User: What is the target, and where does the binder sit?

Advisor: The target is a ModE family transcriptional regulator from Piscirickettsiaceae, possibly just one domain of it. The modelled site is a strand and its neighbouring helices. The 72-residue minibinder pairs its fourth strand with that strand and rests its first helix against the helices.

User: Here is the target: MTLLADKTAALGASQAAELAEQDKIPGGAYSDWLHARLWIKGKNRSFIGIGRVELLENIARYGSMNQAAKEMGMSYKKAWKLVDELNEIYEQPLVAKAQGGKSGGGSVLTPKGEALVALFRQLEQGLSDHLQQASQQIEAFNQQ

And the starting binder: SIEEIMDSIGYGVIDLFARLLGSRVKSIDREKVGDKVIFVTEYEGNINAILREVYTPTKNGIDIELELELLN

A model of the two together, with the target as the first chain:
């Protein structure tokens, strides 16, 4: 858990840079000249990133946390832990038990879970558009 | 310059987030330390956030990592 004093020290200190690999989302380039990765951290050390957003999306798609985990090549235990960490960030459940669900546990997103996915994807798309514009500025600069 | 590009990206993300929240930016405190730029932003509704940008040269160009942290 990061204290406020640690944040202040990070502002004045040399780069420590190396987020743990599990905390980064493998990202492609948003353009030929810029690579940017996006994740959002809550007040705890837990964070949301593309991997956790994809997990939520797959839970909605398959109606099953177990199937969603399988589709992403992760264990059920890890999927449960990731969702639990998101619940802590937002202090409410993001996944709920589905009525009438079968095979694999019957799961759906709560309205908050749906809103979180939508927020991240809208931000991601806006960021992609913005980075493409920035890349055009670099290209124009390089051609002069 | 690289700094101008980082600022363009950073302020763009801040504005985008305000629109997605249905809120307005109340204040932005910007600080640059080496190849890091930190934006501490207050949005209407007592939402506070830190956006960190880290510039890292790579063999394929520049690599900018963005991290948005919500403060309560």
């Amino acid at each position: 858990m990061t204290l406020l004093a640690d944040k202040t020290a990070a502002l004045g200190a040399s780069q420590a840079a190396e987020l743990a690999e599990q905390d980064k989302i493998p990202g492609g380039a948003y353009s030929d000249w810029l690579h940017a990765r996006l994740w959002i951290k809550g007040k705890n050390r837990s964070f949301i990133g593309i991997g956790r957003v994809e997990l939520l999306e797959n839970i909605a798609r398959y109606g099953s946390m177990n199937q969603a985990a399988k589709e992403m090549g992760m264990s059920y235990k890890k999927a449960w832990k990731l969702v639990d960490e998101l619940n802590e960030i937002y202090e409410q459940p993001l996944v709920a038990k589905a009525q009438g669900g079968k095979s694999g546990g019957g799961s759906v997103l709560t309205p908050k879970g749906e809103a979180l996915v939508a927020l991240f994807r809208q931000l991601e798309q806006g960021l992609s558009d913005h980075l493409q514009q920035a890349s055009q500025q670099i290209e124009a600069f390089n051609q002069q | 310059s690289i700094e101008e590009i980082m600022d363009s990206i950073g302020y763009g993300v801040i504005d985008l987030f305000a629109r997605l929240l249905g809120s307005r930016v109340k204040s932005i405190d910007r600080e640059k330390v080496g190849d890091k730029v930190i934006f501490v932003t207050e949005y209407e509704g007592n939402i506070n956030a830190i956006l960190r940008e880290v510039y890292t040269p790579t063999k394929n160009g520049i690599d900018i990592e963005l991290e948005l942290e919500l403060l309560n």

How should I read the results?

Advisor: Every structure, gain, loss and unchanged result is computed rather than measured. Each variant edits the best design so far, and only improvements carry forward.

User: Is the effect of p.Leu70Val on affinity positive, negative, or null?

Advisor: Negative, by prediction. Binder Leu70 shares a backbone hydrogen bond with target Lys41, whereas the valine variant cannot be placed with confidence. Valine has the same backbone groups, so leucine's longer side chain may help seat this end of the strand.

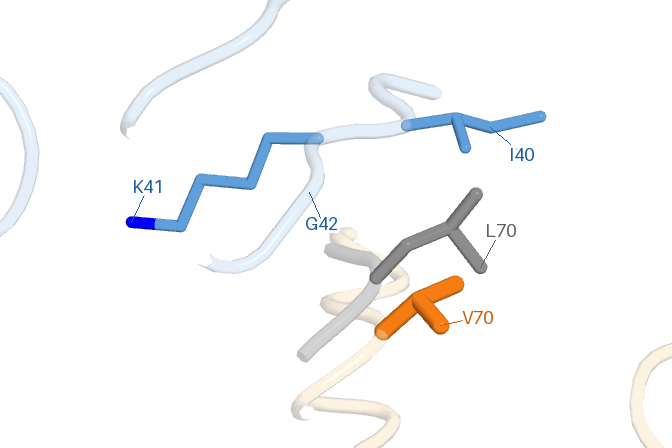
The p.Leu70Val edit, with the old side chain gray, the new one orange, and target Ile40, Lys41 and Gly42 blue. The close-ups each come from a single predicted structure, whose polar contacts are dashed; the discussion ignores those that don't recur across predictions.

User: Were the binder to carry p.Asn60Gln, how would it fare?

Advisor: Likely far better, so the edit is kept. In a binder loop, asparagine only grazes target Asp32, while glutamine's backbone hydrogen-bonds to target Asn142. The pose shifts: binder Phe17 and Ile64 gain target Leu38 and Ala36, while binder Ser8 and Ile9 lose target His130 and Leu131. The benefit may lie in this reseating more than in glutamine itself.

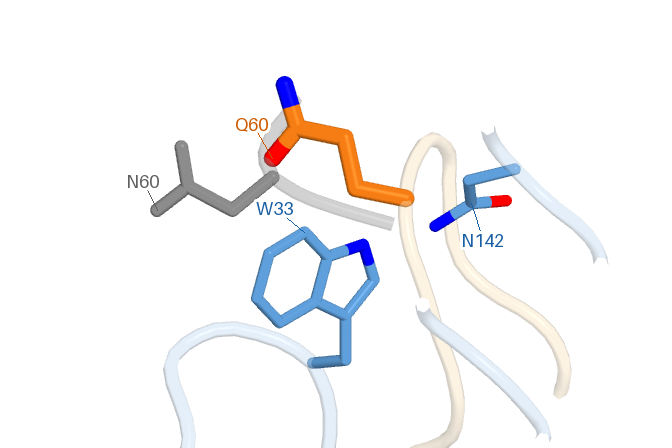
The p.Asn60Gln edit near target Trp33 and Asn142, with the old binder overlaid on the new pose.

User: What does p.Ile64Val do to affinity?

Advisor: Nothing meaningful; predicted affinity holds steady. This strand position keeps its backbone bonds to target His35 and Arg37 and its contact with target Ala36. The shorter valine misses target Leu131, and binder Ile2 leaves target Phe141, apparently at little cost.

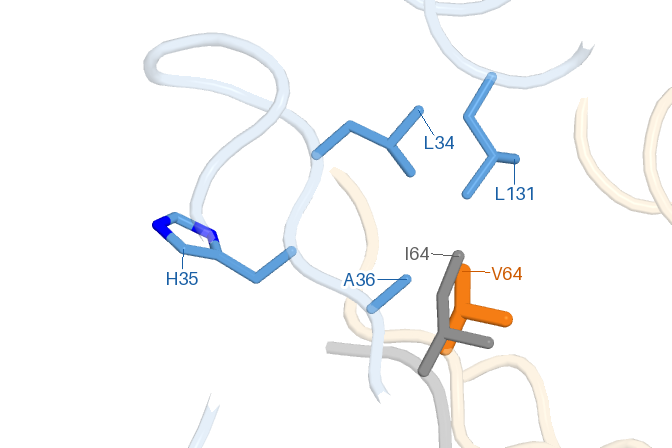
The p.Ile64Val edit beside target His35, Ala36 and Leu131.

User: Is the effect of p.Gln60Phe positive, negative, or null?

Advisor: Null, as computed. The loop trades its hydrogen bond to target Asn142 for packing against target Trp33 and Ile138, and binder Glu69 loses target Lys41. These changes may offset each other.

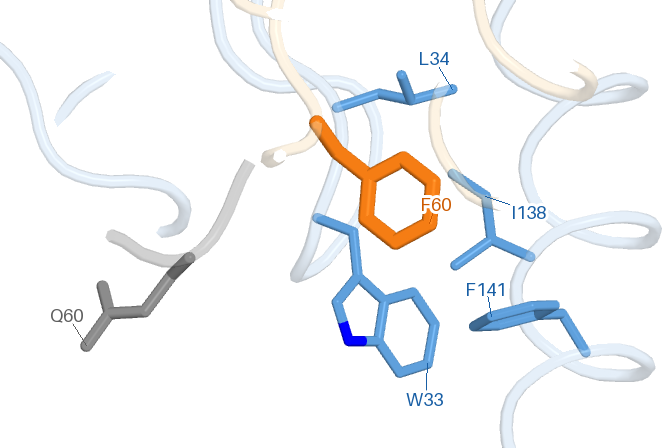
The p.Gln60Phe edit near target Trp33 and Ile138, with the old binder overlaid on the new pose.

User: How would the binder fare with p.Ile5Lys, p.Gln60Asn and p.Ile62Ala together?

Advisor: Likely on par with the best design so far. In the binder's helix, Lys5 retains target Phe141 but loses target Ile138, and binder Asn60 lacks the bond to target Asn142. Binder Ala62 gives up target Leu34 and Ile138 but preserves the strand pairing. A new contact between binder Leu21 and target Leu119 may compensate, though the edits' separate effects are unknown.

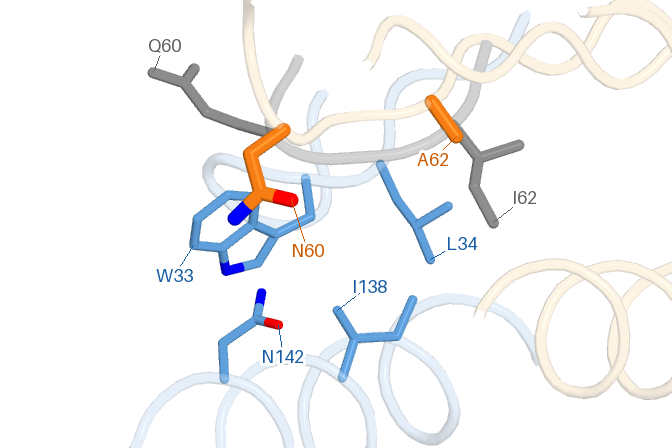
The p.Ile62Ala and p.Gln60Asn edits with target Trp33, Leu34, Ile138 and Asn142.

User: What does p.Ile9Glu do to affinity?

Advisor: It lowers predicted affinity. Ile9, on the binder's helix, nestles against target Leu34 and Ala134. Glutamate still meets target Ala134 and hydrogen-bonds to target His130, but loses the leucine, and the binder's Gln60 bond and Ile2 contact also go. A charge probably suits this greasy patch poorly.

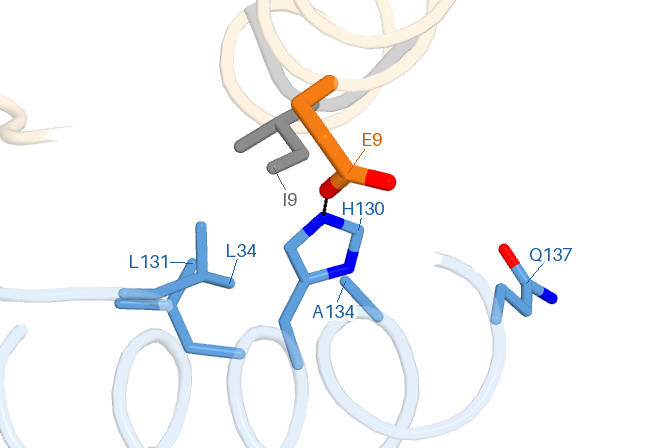
The p.Ile9Glu edit among target Leu34, His130 and Ala134.

User: Is p.Ile9Tyr positive, negative, or null for affinity?

Advisor: Negative in the predictions. Tyrosine keeps target Leu34 and Ala134 but loses isoleucine's backbone bond to target His130, and binder Ile5 parts from target Ile138. Together with glutamate's result, this suggests that both size and nonpolar character matter here.

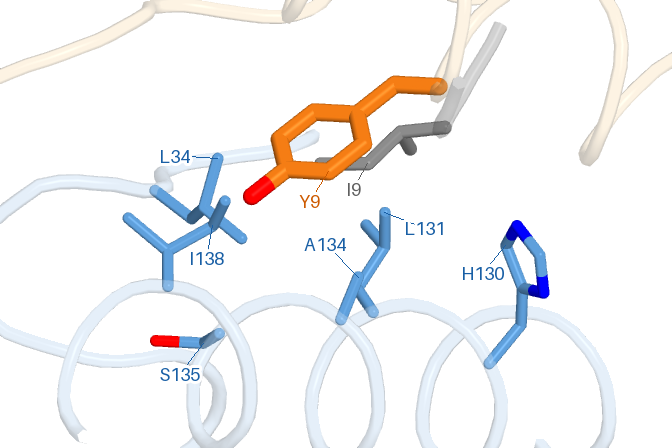
The p.Ile9Tyr edit among target Leu34, His130, Ala134 and Ile138.

User: Were the binder to carry p.Ser1Asp, how would it fare?

Advisor: Likely about the same. Either residue at the binder's tip only brushes target Phe141, so there seems little to gain or lose.

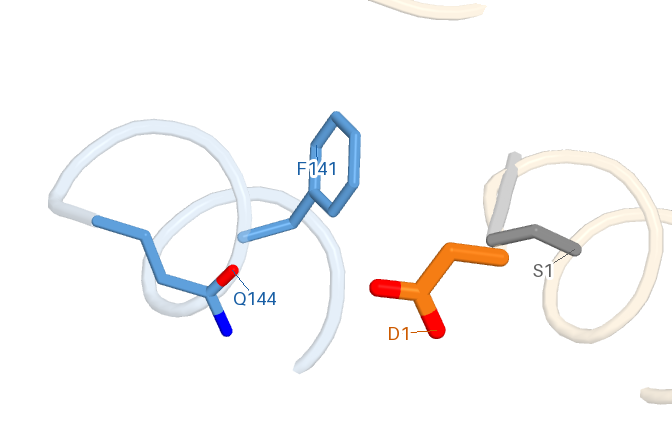
The p.Ser1Asp edit near target Phe141 and Gln144.

User: What does p.Leu66Asn do to affinity?

Advisor: It raises predicted affinity and joins p.Asn60Gln in the best design so far. This strand position keeps its backbone bonds to target Arg37 and Trp39 and its contact with target Leu38. Asparagine's amide adds a hydrogen bond to the backbone of target Arg37, plausibly reinforcing the pairing. The gain comes although binder Ile2, Gln60 and Ile62 lose their links to target Phe141, Asn142 and Ile138, respectively.

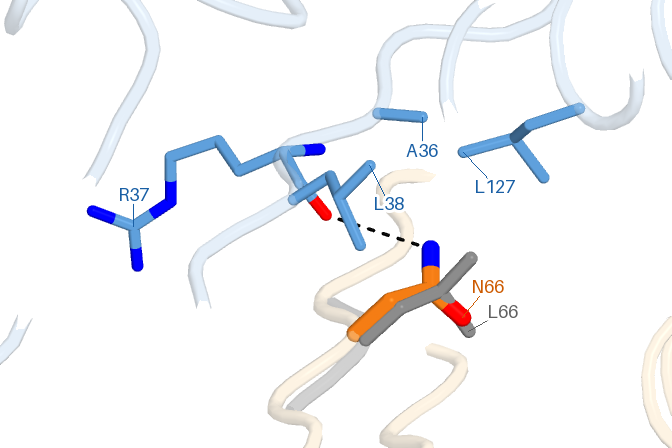
The p.Leu66Asn edit beside target Arg37, Leu38 and Leu127.

User: Is the effect of p.Leu20Phe positive, negative, or null?

Advisor: Null, by prediction. On the binder's helix, leucine contacts target Leu123, and the larger ring adds target Gln122 and Gly126. Binder Leu21 also gains target Leu119, but binder Val13 loses target Leu127 and binder Leu70 loses its bond to target Lys41. Extra packing here seems to be paid for elsewhere.

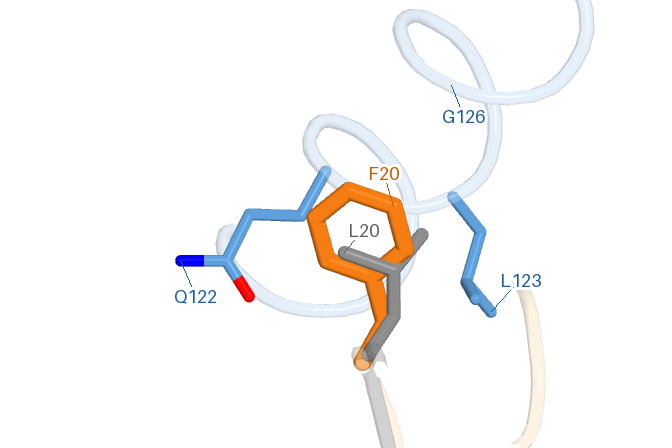
The p.Leu20Phe edit by target Gln122, Leu123 and Gly126, with the old binder overlaid on the new pose.

User: How would a variant with p.Gln60Glu fare?

Advisor: Likely on par. In this design, both residues merely skim target Asp32 and Trp33, so the added charge probably has little to act on.

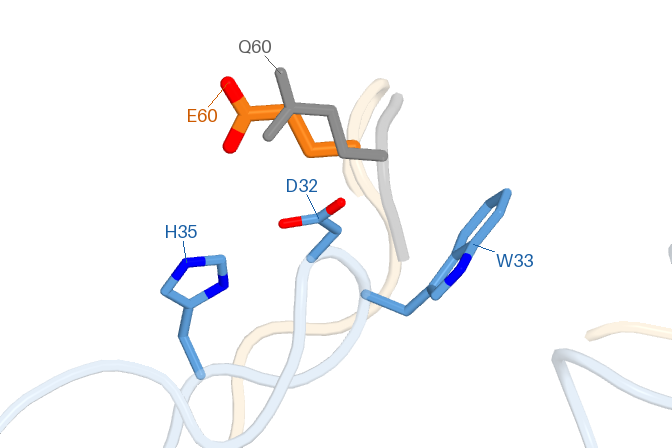
The p.Gln60Glu edit near target Asp32 and Trp33.

User: What do p.Val13His, p.Leu20Val and p.Asn66Leu together do to affinity?

Advisor: They lower computed affinity. On the binder's helix, His13 keeps target Leu127 and adds target His130, while Val20 keeps target Leu123 and adds target Gln122. Binder Leu66 gains target Leu127 but cannot make asparagine's side-chain bond to target Arg37. Undoing that earlier improvement plausibly contributes, though the helix edits may too.

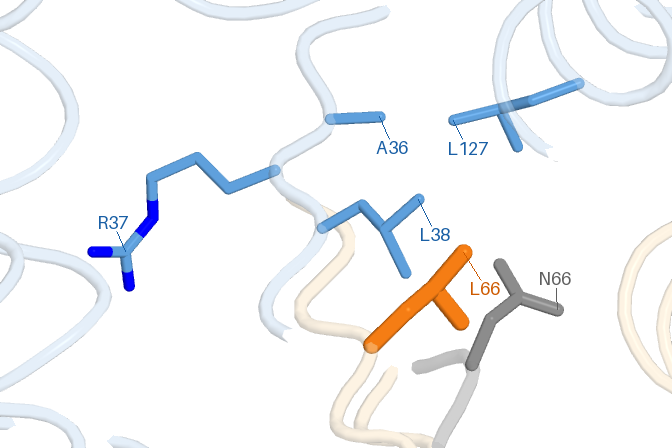
The p.Asn66Leu edit beside target Arg37, Leu38 and Leu127.

User: On the best design so far, is p.Leu70Val positive, negative, or null?

Advisor: Strongly negative, as modelled. Binder Leu70 now lies against target Ile40, Tyr90 and Leu119, besides bonding to target Lys41. Valine again leaves the binder without a reliable placement, perhaps because it is too short to fill that hydrophobic pocket.

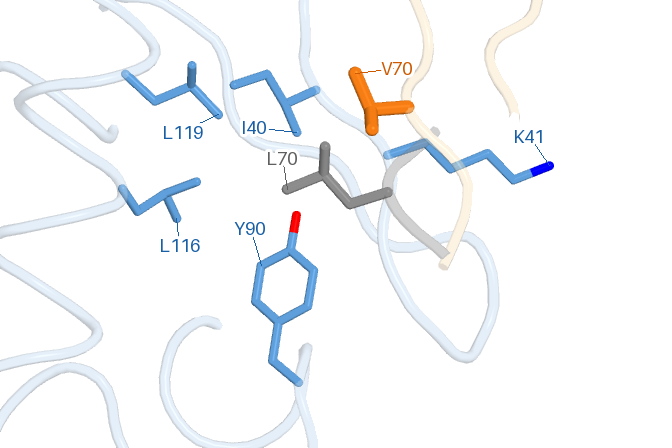
The p.Leu70Val edit among target Ile40, Tyr90 and Leu119, with the variant overlaid on the earlier pose.

User: Were the binder to carry p.Asp63Glu, how would it fare?

Advisor: Likely far worse. Asp63, on the binder's strand, hardly meets target His35, and glutamate finds no lasting partner. The pose shifts, separating binder Ile5 and Ile47 from target Ile138 and Leu119 and breaking the backbone bond between binder Ile62 and target His35. Aspartate's own contacts do not explain so large a loss.

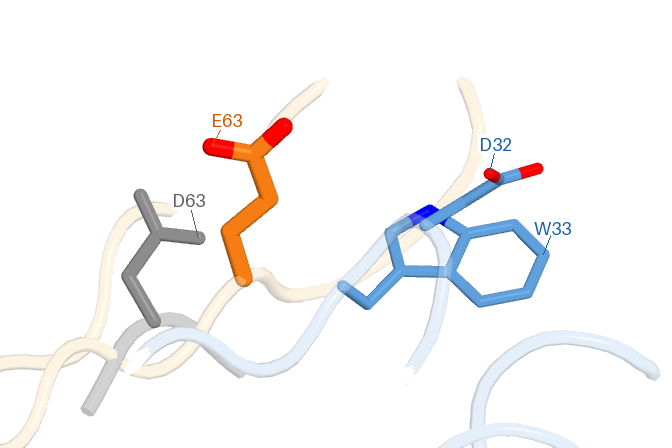
The p.Asp63Glu edit near target Asp32 and Trp33, with the old binder overlaid on the new pose.

User: What does p.Glu67Asp do to affinity?

Advisor: It lowers expected affinity. Glu67, on the binder's strand, lies along target Trp39 and Lys41 and hydrogen-bonds to the tryptophan. Aspartate forms a salt bridge with the lysine but loses the tryptophan, as does binder Glu65. Since the charge is unchanged, reach probably matters.

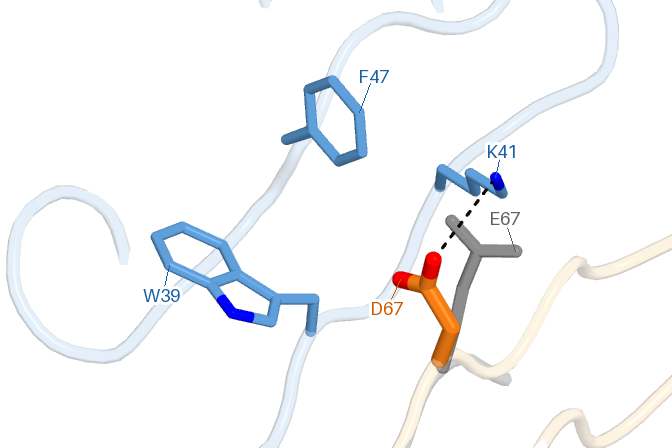
The p.Glu67Asp edit beside target Trp39 and Lys41.

User: Is the combination of p.Leu16Ser, p.Ile64Phe and p.Leu68Gln positive, negative, or null?

Advisor: Strongly negative, by prediction. The binder adopts a different pose. Its Leu16 rests on target Gly126, whereas serine only grazes target His130. Binder positions 64 and 68 lose all stable contact, including backbone bonds to target His35, Arg37, Trp39 and Lys41. Disrupted pairing probably explains much of the drop, but no single edit can be blamed.

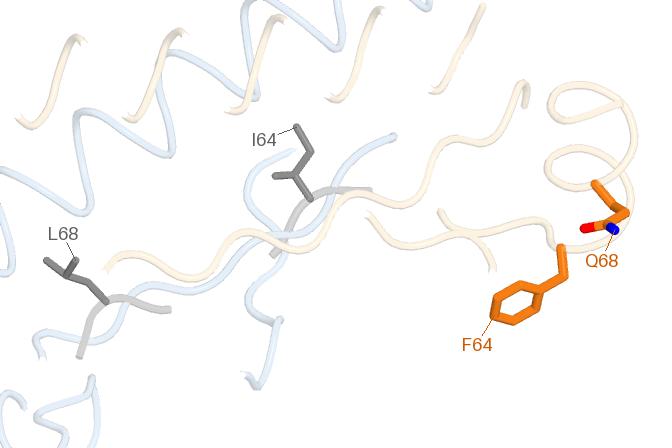
The p.Ile64Phe and p.Leu68Gln edits, with the old binder overlaid on the new pose and no target residue near enough to draw.

User: How would the binder fare with p.Leu20Lys, p.Gln60Asn and p.Glu69Ile?

Advisor: Likely better, so all three are kept. Binder Lys20 still contacts target Leu123, and the backbone of binder Asn60 bonds to target Asn142. Binder Glu69 leans on target Lys41, while isoleucine scarcely reaches it. Binder Leu68 gains target Ile40, binder Leu70 loses target Leu119, and binder Arg52 no longer sits close to target Lys41. Less repulsion between those positive charges may help, but the credit belongs to the set.

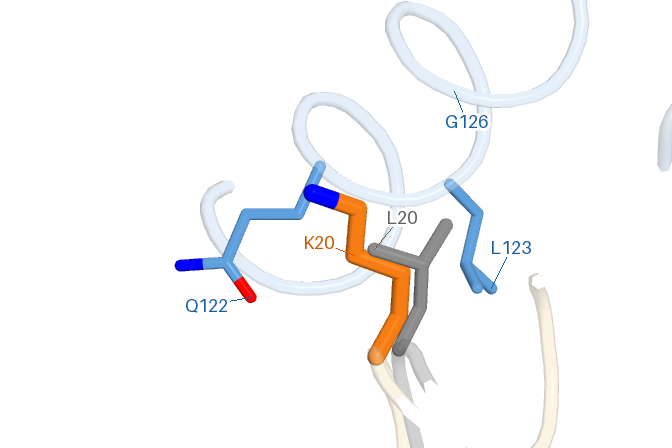
The p.Leu20Lys edit by target Gln122, Leu123 and Gly126.

User: Which design is best overall?

Advisor: That last variant: SIEEIMDSIGYGVIDLFARKLGSRVKSIDREKVGDKVIFVTEYEGNINAILREVYTPTKNGIDIENELILLN

It carries p.Leu20Lys, p.Leu66Asn and p.Glu69Ile, with position 60 back to asparagine. It is predicted to bind far better than the start, with a confidently modelled interface.

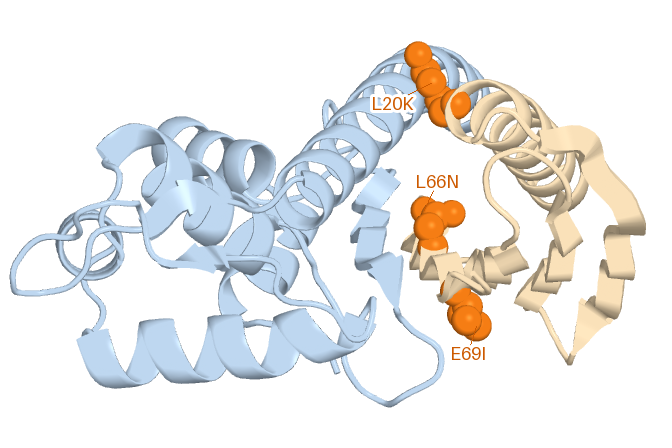
The final complex, with the target pale blue, the binder pale orange, and side chains that differ from the start as orange spheres.

User: What does this target want from a binder?

Advisor: The predictions favor a strand whose positions 62, 64, 66, 68 and 70 pair with the target's backbone from Trp33 to Lys41. On that binder strand, they favor Asn66 for its extra hydrogen bond, Glu67 for reaching target Trp39 and Lys41, and Leu70 against target Ile40 and Tyr90. Isoleucine or valine serves at binder position 64.

On the binder's helix, they favor a medium-sized nonpolar residue like Ile9 against target Leu34 and Ala134, with further packing from binder Ile5, Leu16 and Phe17. Binder positions 1 and 20 tolerate varied side chains, and the effect of position 60 seems to depend on its surroundings.

The predictions argue against glutamate or tyrosine at binder position 9, shortening positions 67 or 70, lengthening Asp63, and combinations that pull the paired strands apart.